# Editing a nanobody against a peptidase M15C domain-containing protein

The target is a peptidase M15C domain-containing protein.

Target sequence: MTLSEKQQLFTVMVANLIHWAEEHGYRLTFGEAYRTPEQAALNAKKGSGITNSLHTQRLAVDFNLFVNGQYKTNTADYLPLGEYWESLGGTWGGRFKSRPDGNHFSLEHNGVR

Starting nanobody, numbered sequentially rather than by an antibody scheme: EVQLVESGGGLVQPGGSLRLSCAASGFRNFVFAMSWVRQAPGKGLEWIGRIDAVGKAYYNPSLKSLVTISRDNSKNTLYLQMNSLRAEDTATYYCAKDKPGVPPESRDIGDLDYWGQGTTVTVSS

Predicted complex (target, then binder):
Amino acid sequence: MTLSEKQQLFTVMVANLIHWAEEHGYRLTFGEAYRTPEQAALNAKKGSGITNSLHTQRLAVDFNLFVNGQYKTNTADYLPLGEYWESLGGTWGGRFKSRPDGNHFSLEHNGVR
Amino acid sequence: EVQLVESGGGLVQPGGSLRLSCAASGFRNFVFAMSWVRQAPGKGLEWIGRIDAVGKAYYNPSLKSLVTISRDNSKNTLYLQMNSLRAEDTATYYCAKDKPGVPPESRDIGDLDYWGQGTTVTVSS
């Protein structure tokens, strides 16, 4: 699968997640989707990201979750979305051991999550 | 309306190889994990394996050396390659869609929600 084919698959998987979430009473807003290489480098200098982040390759997206109008801030709140995303073959940031990130939904690429 | 149609079954000699296909339609997009299952005459259902949308496959350990699962998302098609076939591999082979949220290692047939009609493979000299 070429990088562009993987990016196209990721986009369709995200659309599927959004529809599924809406059907189940999960309201979403976008967080970061595409991150420029310049922003990734800046984030790495600050210790808040990595230079080869999947956001720079259009293979990651962050979401903010609202349930009954309440913004959800705990990784555990995102578990239903995480499990759904994993069932499609995606990588959910809530499984990250050192820095769990429940907002983060990606496709693993070249060992990067 | 979701439809899964298997094809490629037939008569094959022992030691032979066969590739089965499963054509999927009625999905808005082909991003779900998919499974192969078989049923030998007079036997129960046996889960063969699963493949997710990104092409990672998970196999029943007892069948792993015999089979390879692949998919072509541009054609909405799932494949089962079988090699070194024996008479005991005679069965009806089904493709099925996994329910959402199923763990990748699950072997539970109850985790499948749409099934094809099956294609019959007969291994006989």

All structures and binding changes described here are computed predictions, not experimental observations.

## Mutant 1: A53V

Ala53, in the binder's CDR2, makes a backbone-to-backbone hydrogen bond with target Leu88, and this edit enlarges it to valine. The A53V mutant's predicted affinity for the target falls far below that of the starting design.

The mutant cannot be placed reliably on the target. A branched side chain may keep the two backbones from approaching closely. The starting design remains the running best.

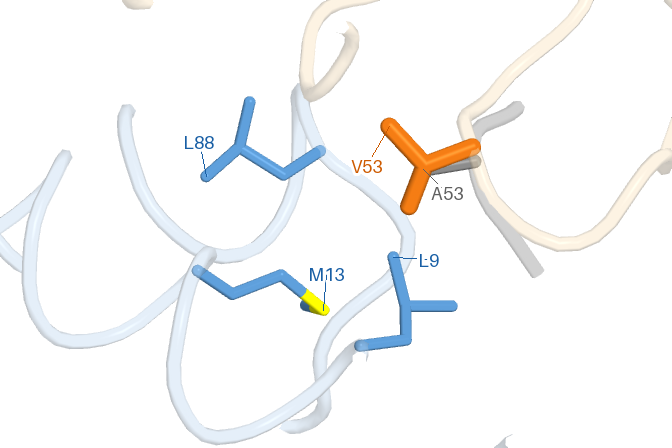
A53V, with the old side chain in gray, the new one in orange, and target Leu9, Met13 and Leu88 in blue. These views use one predicted model apiece and draw its polar contacts as dashes; the description keeps to bonds found in a majority of the models.

## Mutant 2: V102T

Binder Val102, in CDR3, only grazes target Ser87. Threonine keeps its shape but trades a methyl for a hydroxyl. The predicted outcome of V102T is a gain in binding, making this the running best.

Thr102 touches Ser87 just as lightly, so the contacts do not explain the gain. A polar group may simply suit the edge of the interface.

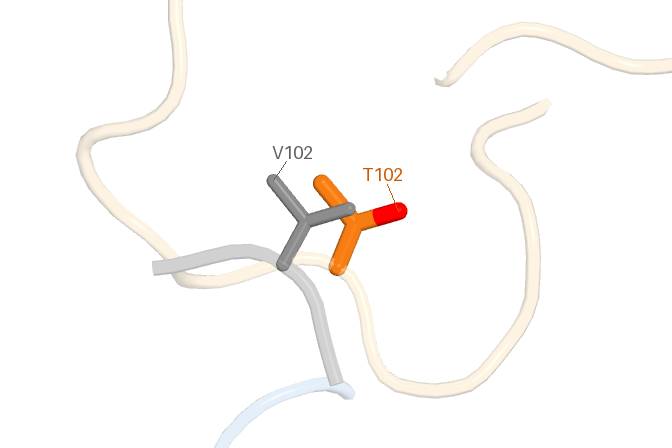
V102T, with no target residue close enough to be drawn.

## Mutant 3: P100M

Binder Pro100, in CDR3, rests against Tyr84 on a target helix, and here becomes a long, flexible methionine. With P100M, the binder is predicted to end up binding worse.

Met100 still lies against Tyr84. Elsewhere, binder Val31 picks up target Leu9, while binder Phe32 loses target Leu88. Extra hydrophobic surface at position 100 seems to bring no benefit, and the edit is dropped.

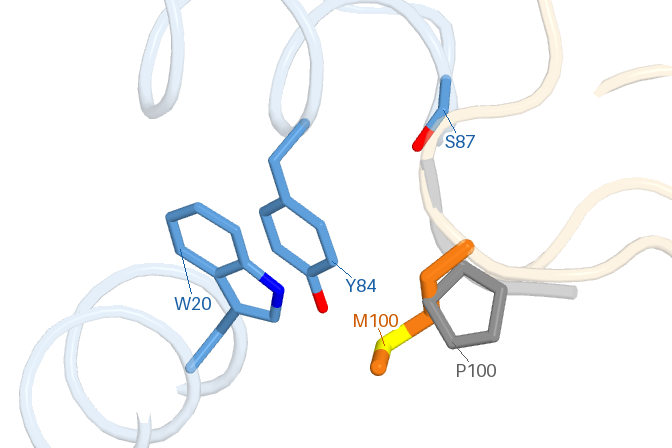
P100M beside target Trp20, Tyr84 and Ser87.

## Mutant 4: G101K

The backbone of binder Gly101, in CDR3, hydrogen-bonds to target Ser87. Lysine adds a long, positively charged side chain. Predicted affinity for G101K is severely compromised.

No dependable bound arrangement emerges. Glycine takes little room and allows unusual backbone angles, and the loop may need either property, so Gly101 stays.

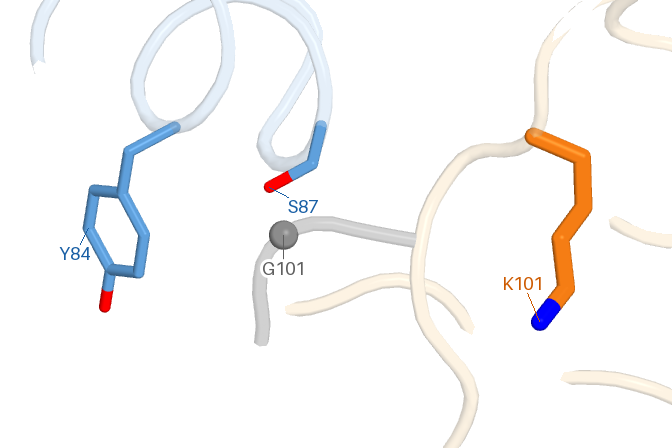
G101K laid onto the earlier design's pose, with target Tyr84 and Ser87.

## Mutant 5: V31R

Binder Val31, in CDR1, nestles against Val12, Met13 and Asn16 on a target helix. The edit substitutes arginine. After V31R, the binder is expected to hold the target far more loosely than the running best does.

The modelled complex is too uncertain to read contacts from. A large charged group probably fits this mostly nonpolar patch poorly, and the edit is discarded.

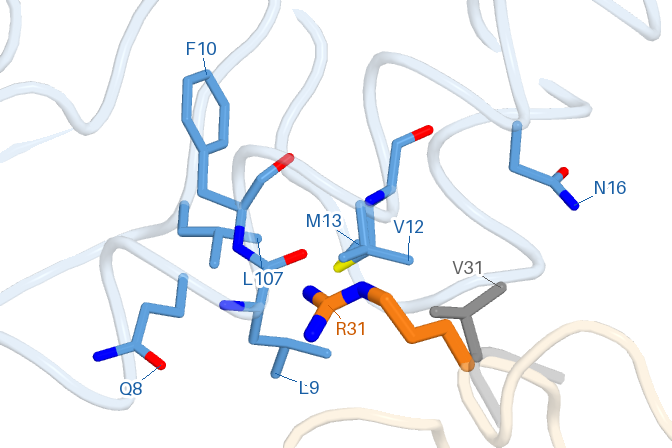
V31R laid onto the earlier design's pose, among target residues including Leu9, Val12, Met13 and Asn16.

## Mutant 6: A33H

Binder Ala33, in CDR1, just brushes target Ser87, and histidine puts a polar ring there. The A33H mutant's computed affinity decreases sharply.

There is no trustworthy bound structure to inspect, but the ring may be too bulky or too polar for the space beside Ser87. The running best is unchanged.

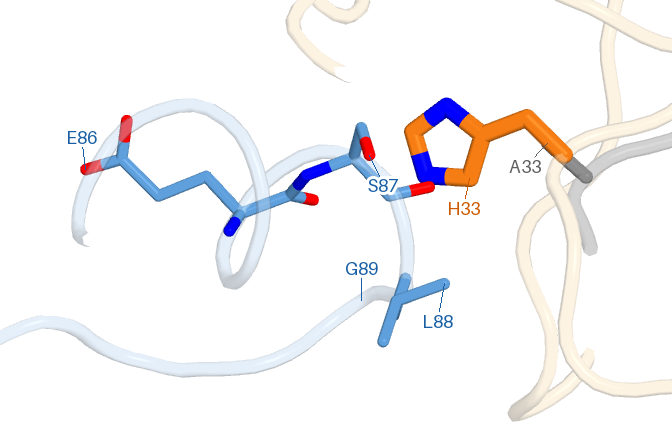
A33H near target Glu86, Ser87, Leu88 and Gly89.

## Mutant 7: R28L

Binder Arg28, in CDR1, makes glancing contact with target His19. Leucine is shorter and uncharged. The predicted outcome of R28L is a loss of binding.

Leu28 keeps the faint His19 contact, while binder Phe32 loses its packing against target Leu88. Arginine's reach or polarity may help position CDR1, and it is retained.

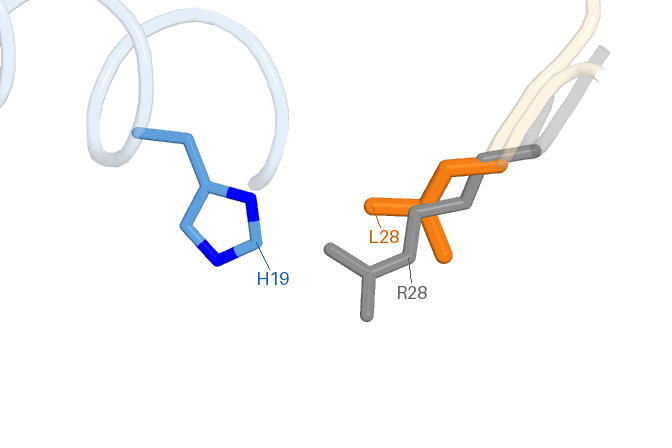
R28L next to target His19.

## Mutant 8: P100V

This edit turns binder Pro100, which leans on target Tyr84, into a compact, branched valine. With P100V, the binder ends up binding worse in the prediction.

Val100 also sits against Tyr84, so the contacts offer no explanation. As with methionine, placing another hydrophobic side chain there appears not to help, and the edit is set aside.

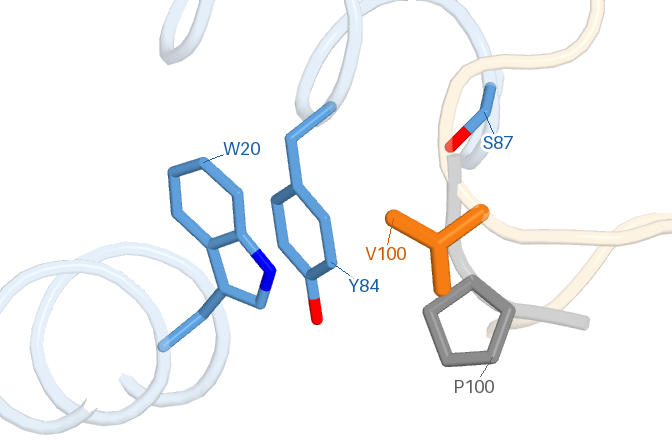
P100V with target Trp20, Tyr84 and Ser87.

## Mutant 9: A53S

Serine adds only a hydroxyl to binder Ala53, whose backbone pairs with that of target Leu88. Modelled affinity for A53S is badly compromised.

Like A53V, this mutant finds no convincing placement. Since a polar and a nonpolar replacement both fare poorly, lack of room is the likeliest shared cause. Ala53 stays.

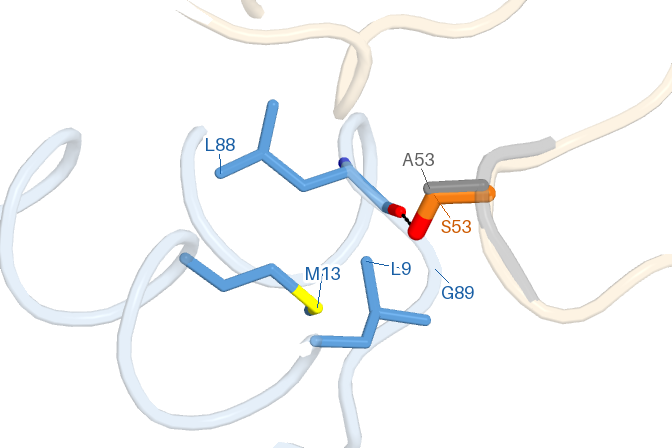
A53S among target Leu9, Met13, Leu88 and Gly89.

## Mutant 10: A33V

Binder Ala33, in marginal contact with target Ser87, now becomes valine. After A33V, the binder is predicted to hold the target much more tightly than the running best does, and the edit is carried forward with V102T.

Val33 itself only skims target Ser87 and Leu88, but its neighbours' contacts shift. Binder Val31 gains target Leu9 and exchanges its packing against target Asn16 for a backbone hydrogen bond. Target Leu88 gains packing from binder Ala53 and loses it from binder Phe32. A modest nonpolar side chain may settle CDR1 and CDR2 in a way that histidine cannot.

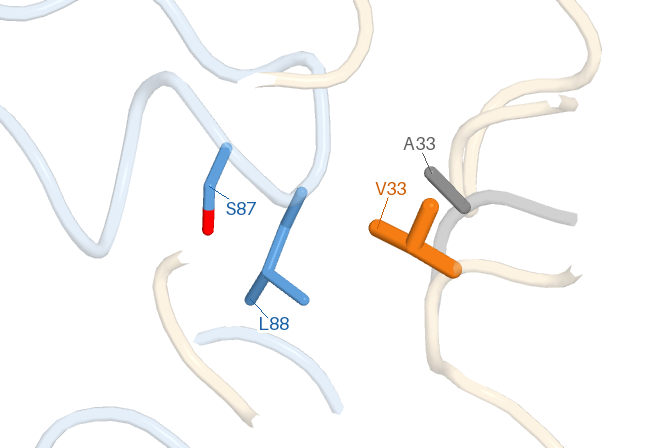
A33V beside target Ser87 and Leu88.

## Mutant 11: V31N

Binder Val31 now lies against target Leu9, Val12 and Met13, with its backbone hydrogen-bonded to Asn16. Asparagine is similar in size but polar. The V31N mutant's predicted affinity drops steeply, so valine stays.

No reliable complex is obtained. Together with V31R, this suggests that the patch needs a nonpolar partner, since burying an amide costs hydrogen bonds to water that hydrophobic neighbours cannot replace.

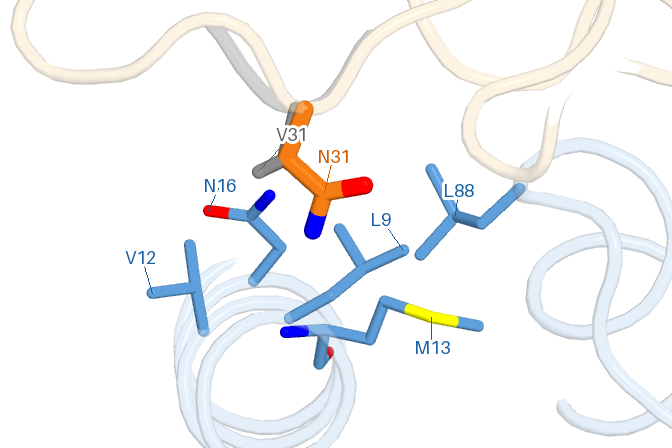
V31N amid target Leu9, Val12, Met13, Asn16 and Leu88.

## Mutant 12: R28L

The leucine edit returns in a design containing Val33, where binder Arg28 sits more fully against target His19. The predicted outcome of R28L this time is a large loss of binding, and Arg28 is kept.

The mutant's position on the target is now uncertain. Arginine may have more to lose in this setting, a reminder that an edit's cost can depend on the surrounding sequence.

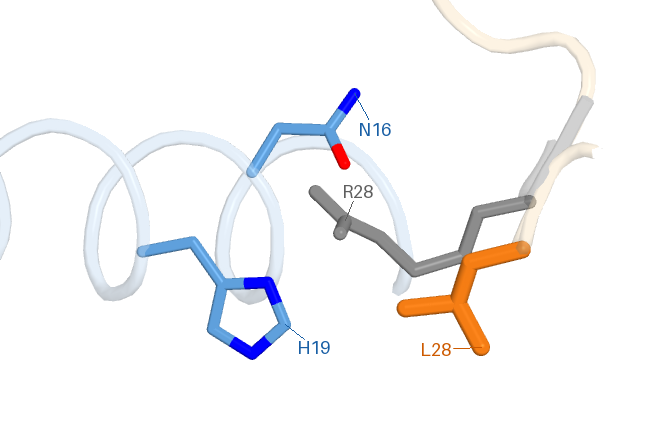
R28L with target Asn16 and His19.

## Mutant 13: D52W

Binder Asp52, in CDR2, lies against target Leu88 and Gly89, where a helix gives way to a loop. Tryptophan is much larger. With D52W, the binder is expected to end up binding worse.

Trp52 keeps only Gly89. Binder Phe32 gains target Tyr84 and Leu88, and binder Val33 forms a backbone-to-backbone hydrogen bond with target Ser87. However, binder Val31 loses its hydrogen bond to target Asn16, and binder Ala53 loses both its hydrogen bond and its packing with Leu88. The ring probably shifts the loops, sacrificing more than it adds. The edit is dropped.

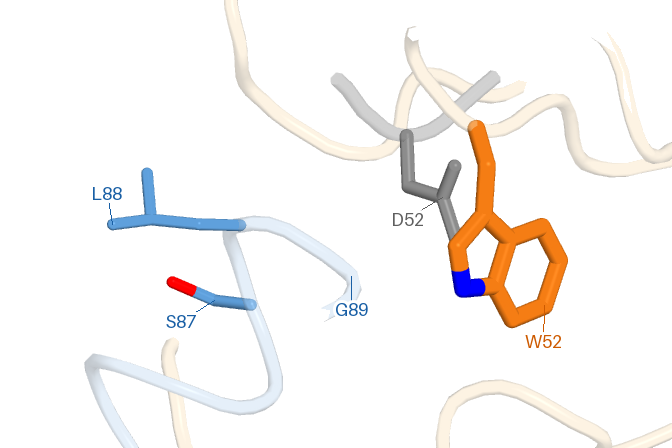
D52W by target Ser87, Leu88 and Gly89.

## Mutant 14: P100D

Binder Pro100, still against target Tyr84, becomes a short, negatively charged aspartate. Predicted affinity for P100D is improved, and this mutant becomes the running best.

Asp100 touches target Trp20 and Tyr84 only lightly, so added packing does not explain the gain. Given the methionine and valine results, this position may prefer a polar group that can stay hydrated.

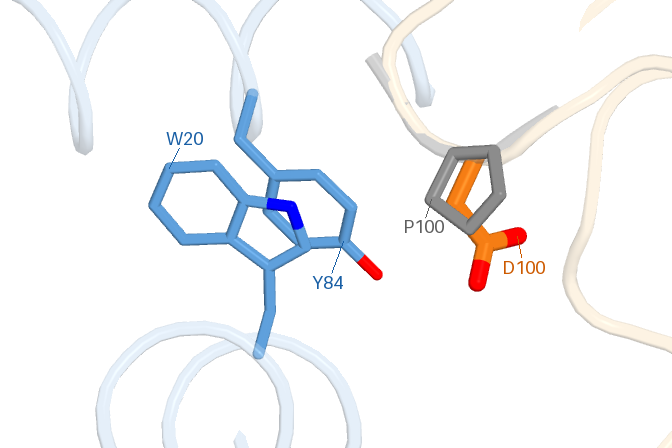
P100D near target Trp20 and Tyr84.

## Mutant 15: N29Q

Binder Asn29, in CDR1, rests on target Val12 and hydrogen-bonds to target Asn16. Glutamine carries the same amide one carbon farther out. After N29Q, the binder is predicted to hold the target much more loosely than the running best does.

Gln29 lies against Asn16 but loses the hydrogen bond and the Val12 contact. Binder Phe30 takes up Val12 and binder Asp100 settles against target Tyr84, while binder Val31 loses target Met13. The hydrogen bond likely depends on asparagine's exact reach, so Asn29 stays.

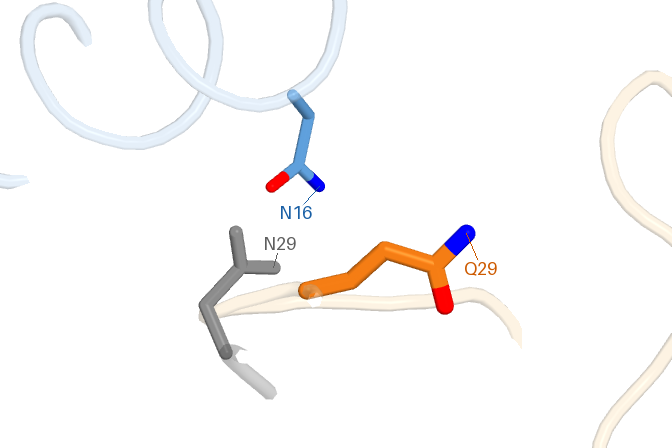
N29Q beside target Asn16, with the old binder laid onto the new pose.

## Mutant 16: G101Y

Binder Gly101 now only brushes target Tyr84 and Ser87, and tyrosine gives it a large aromatic side chain. The G101Y mutant's predicted affinity decreases, and the edit is not kept.

Tyr101 lies against target Trp20, Glu83 and Tyr84 and hydrogen-bonds to the backbone of target Pro80, but binder Pro104 loses target Ser87. As with lysine, a side chain here may distort CDR3, at a cost the new contacts do not repay.

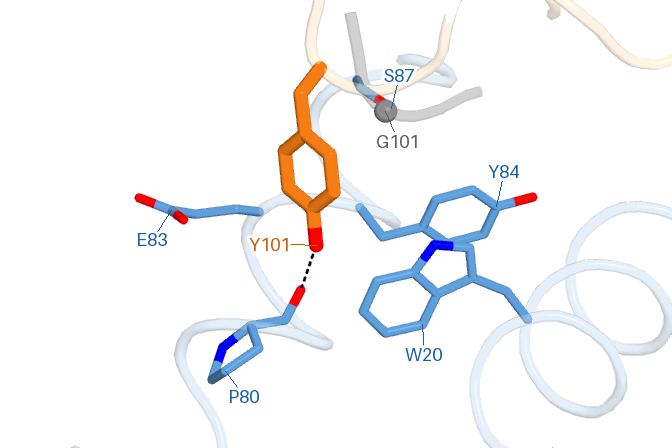
G101Y among target Trp20, Pro80, Glu83, Tyr84 and Ser87.

## The final design and what the target wants

The best design overall carries A33V, P100D and V102T. It is predicted to bind far better than the starting nanobody, and its interface is modelled with confidence.

Final sequence: EVQLVESGGGLVQPGGSLRLSCAASGFRNFVFVMSWVRQAPGKGLEWIGRIDAVGKAYYNPSLKSLVTISRDNSKNTLYLQMNSLRAEDTATYYCAKDKDGTPPESRDIGDLDYWGQGTTVTVSS

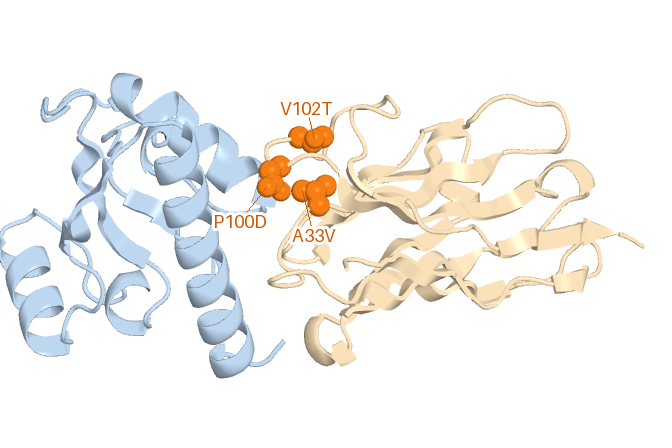
The whole final complex, with the target in pale blue, the binder in pale orange, and the side chains from A33V, P100D and V102T as orange spheres.

The predictions favor a close fit of compact side chains in CDR1 and CDR2. Nonpolar binder Val31 covers target Leu9, Val12 and Met13, while its backbone and binder Asn29 both hydrogen-bond to target Asn16. In CDR2, short Asp52 meets target Leu88 and Gly89, and the backbones of Ala53 and Val54 pair with that of Leu88. Binder Val54, which no edit tests, also contacts target Leu9, Met13, Gly89 and Leu107.

Around this core, the predictions favor a binder with arginine at 28, valine at 33, glycine at 101, and small polar residues at 100 and 102, namely aspartate and threonine. Binder Pro104 supplies packing against target Ser87. All the retained edits touch the target only lightly, so such fringe positions deserve attention.

The predictions disfavor enlarging binder Asn29, Asp52, Ala53 or Gly101, making position 31 polar or charged, placing histidine at 33, and substituting hydrophobic side chains at 28 or 100. New contacts do not raise predicted affinity here when they come at the expense of the core hydrogen bonds.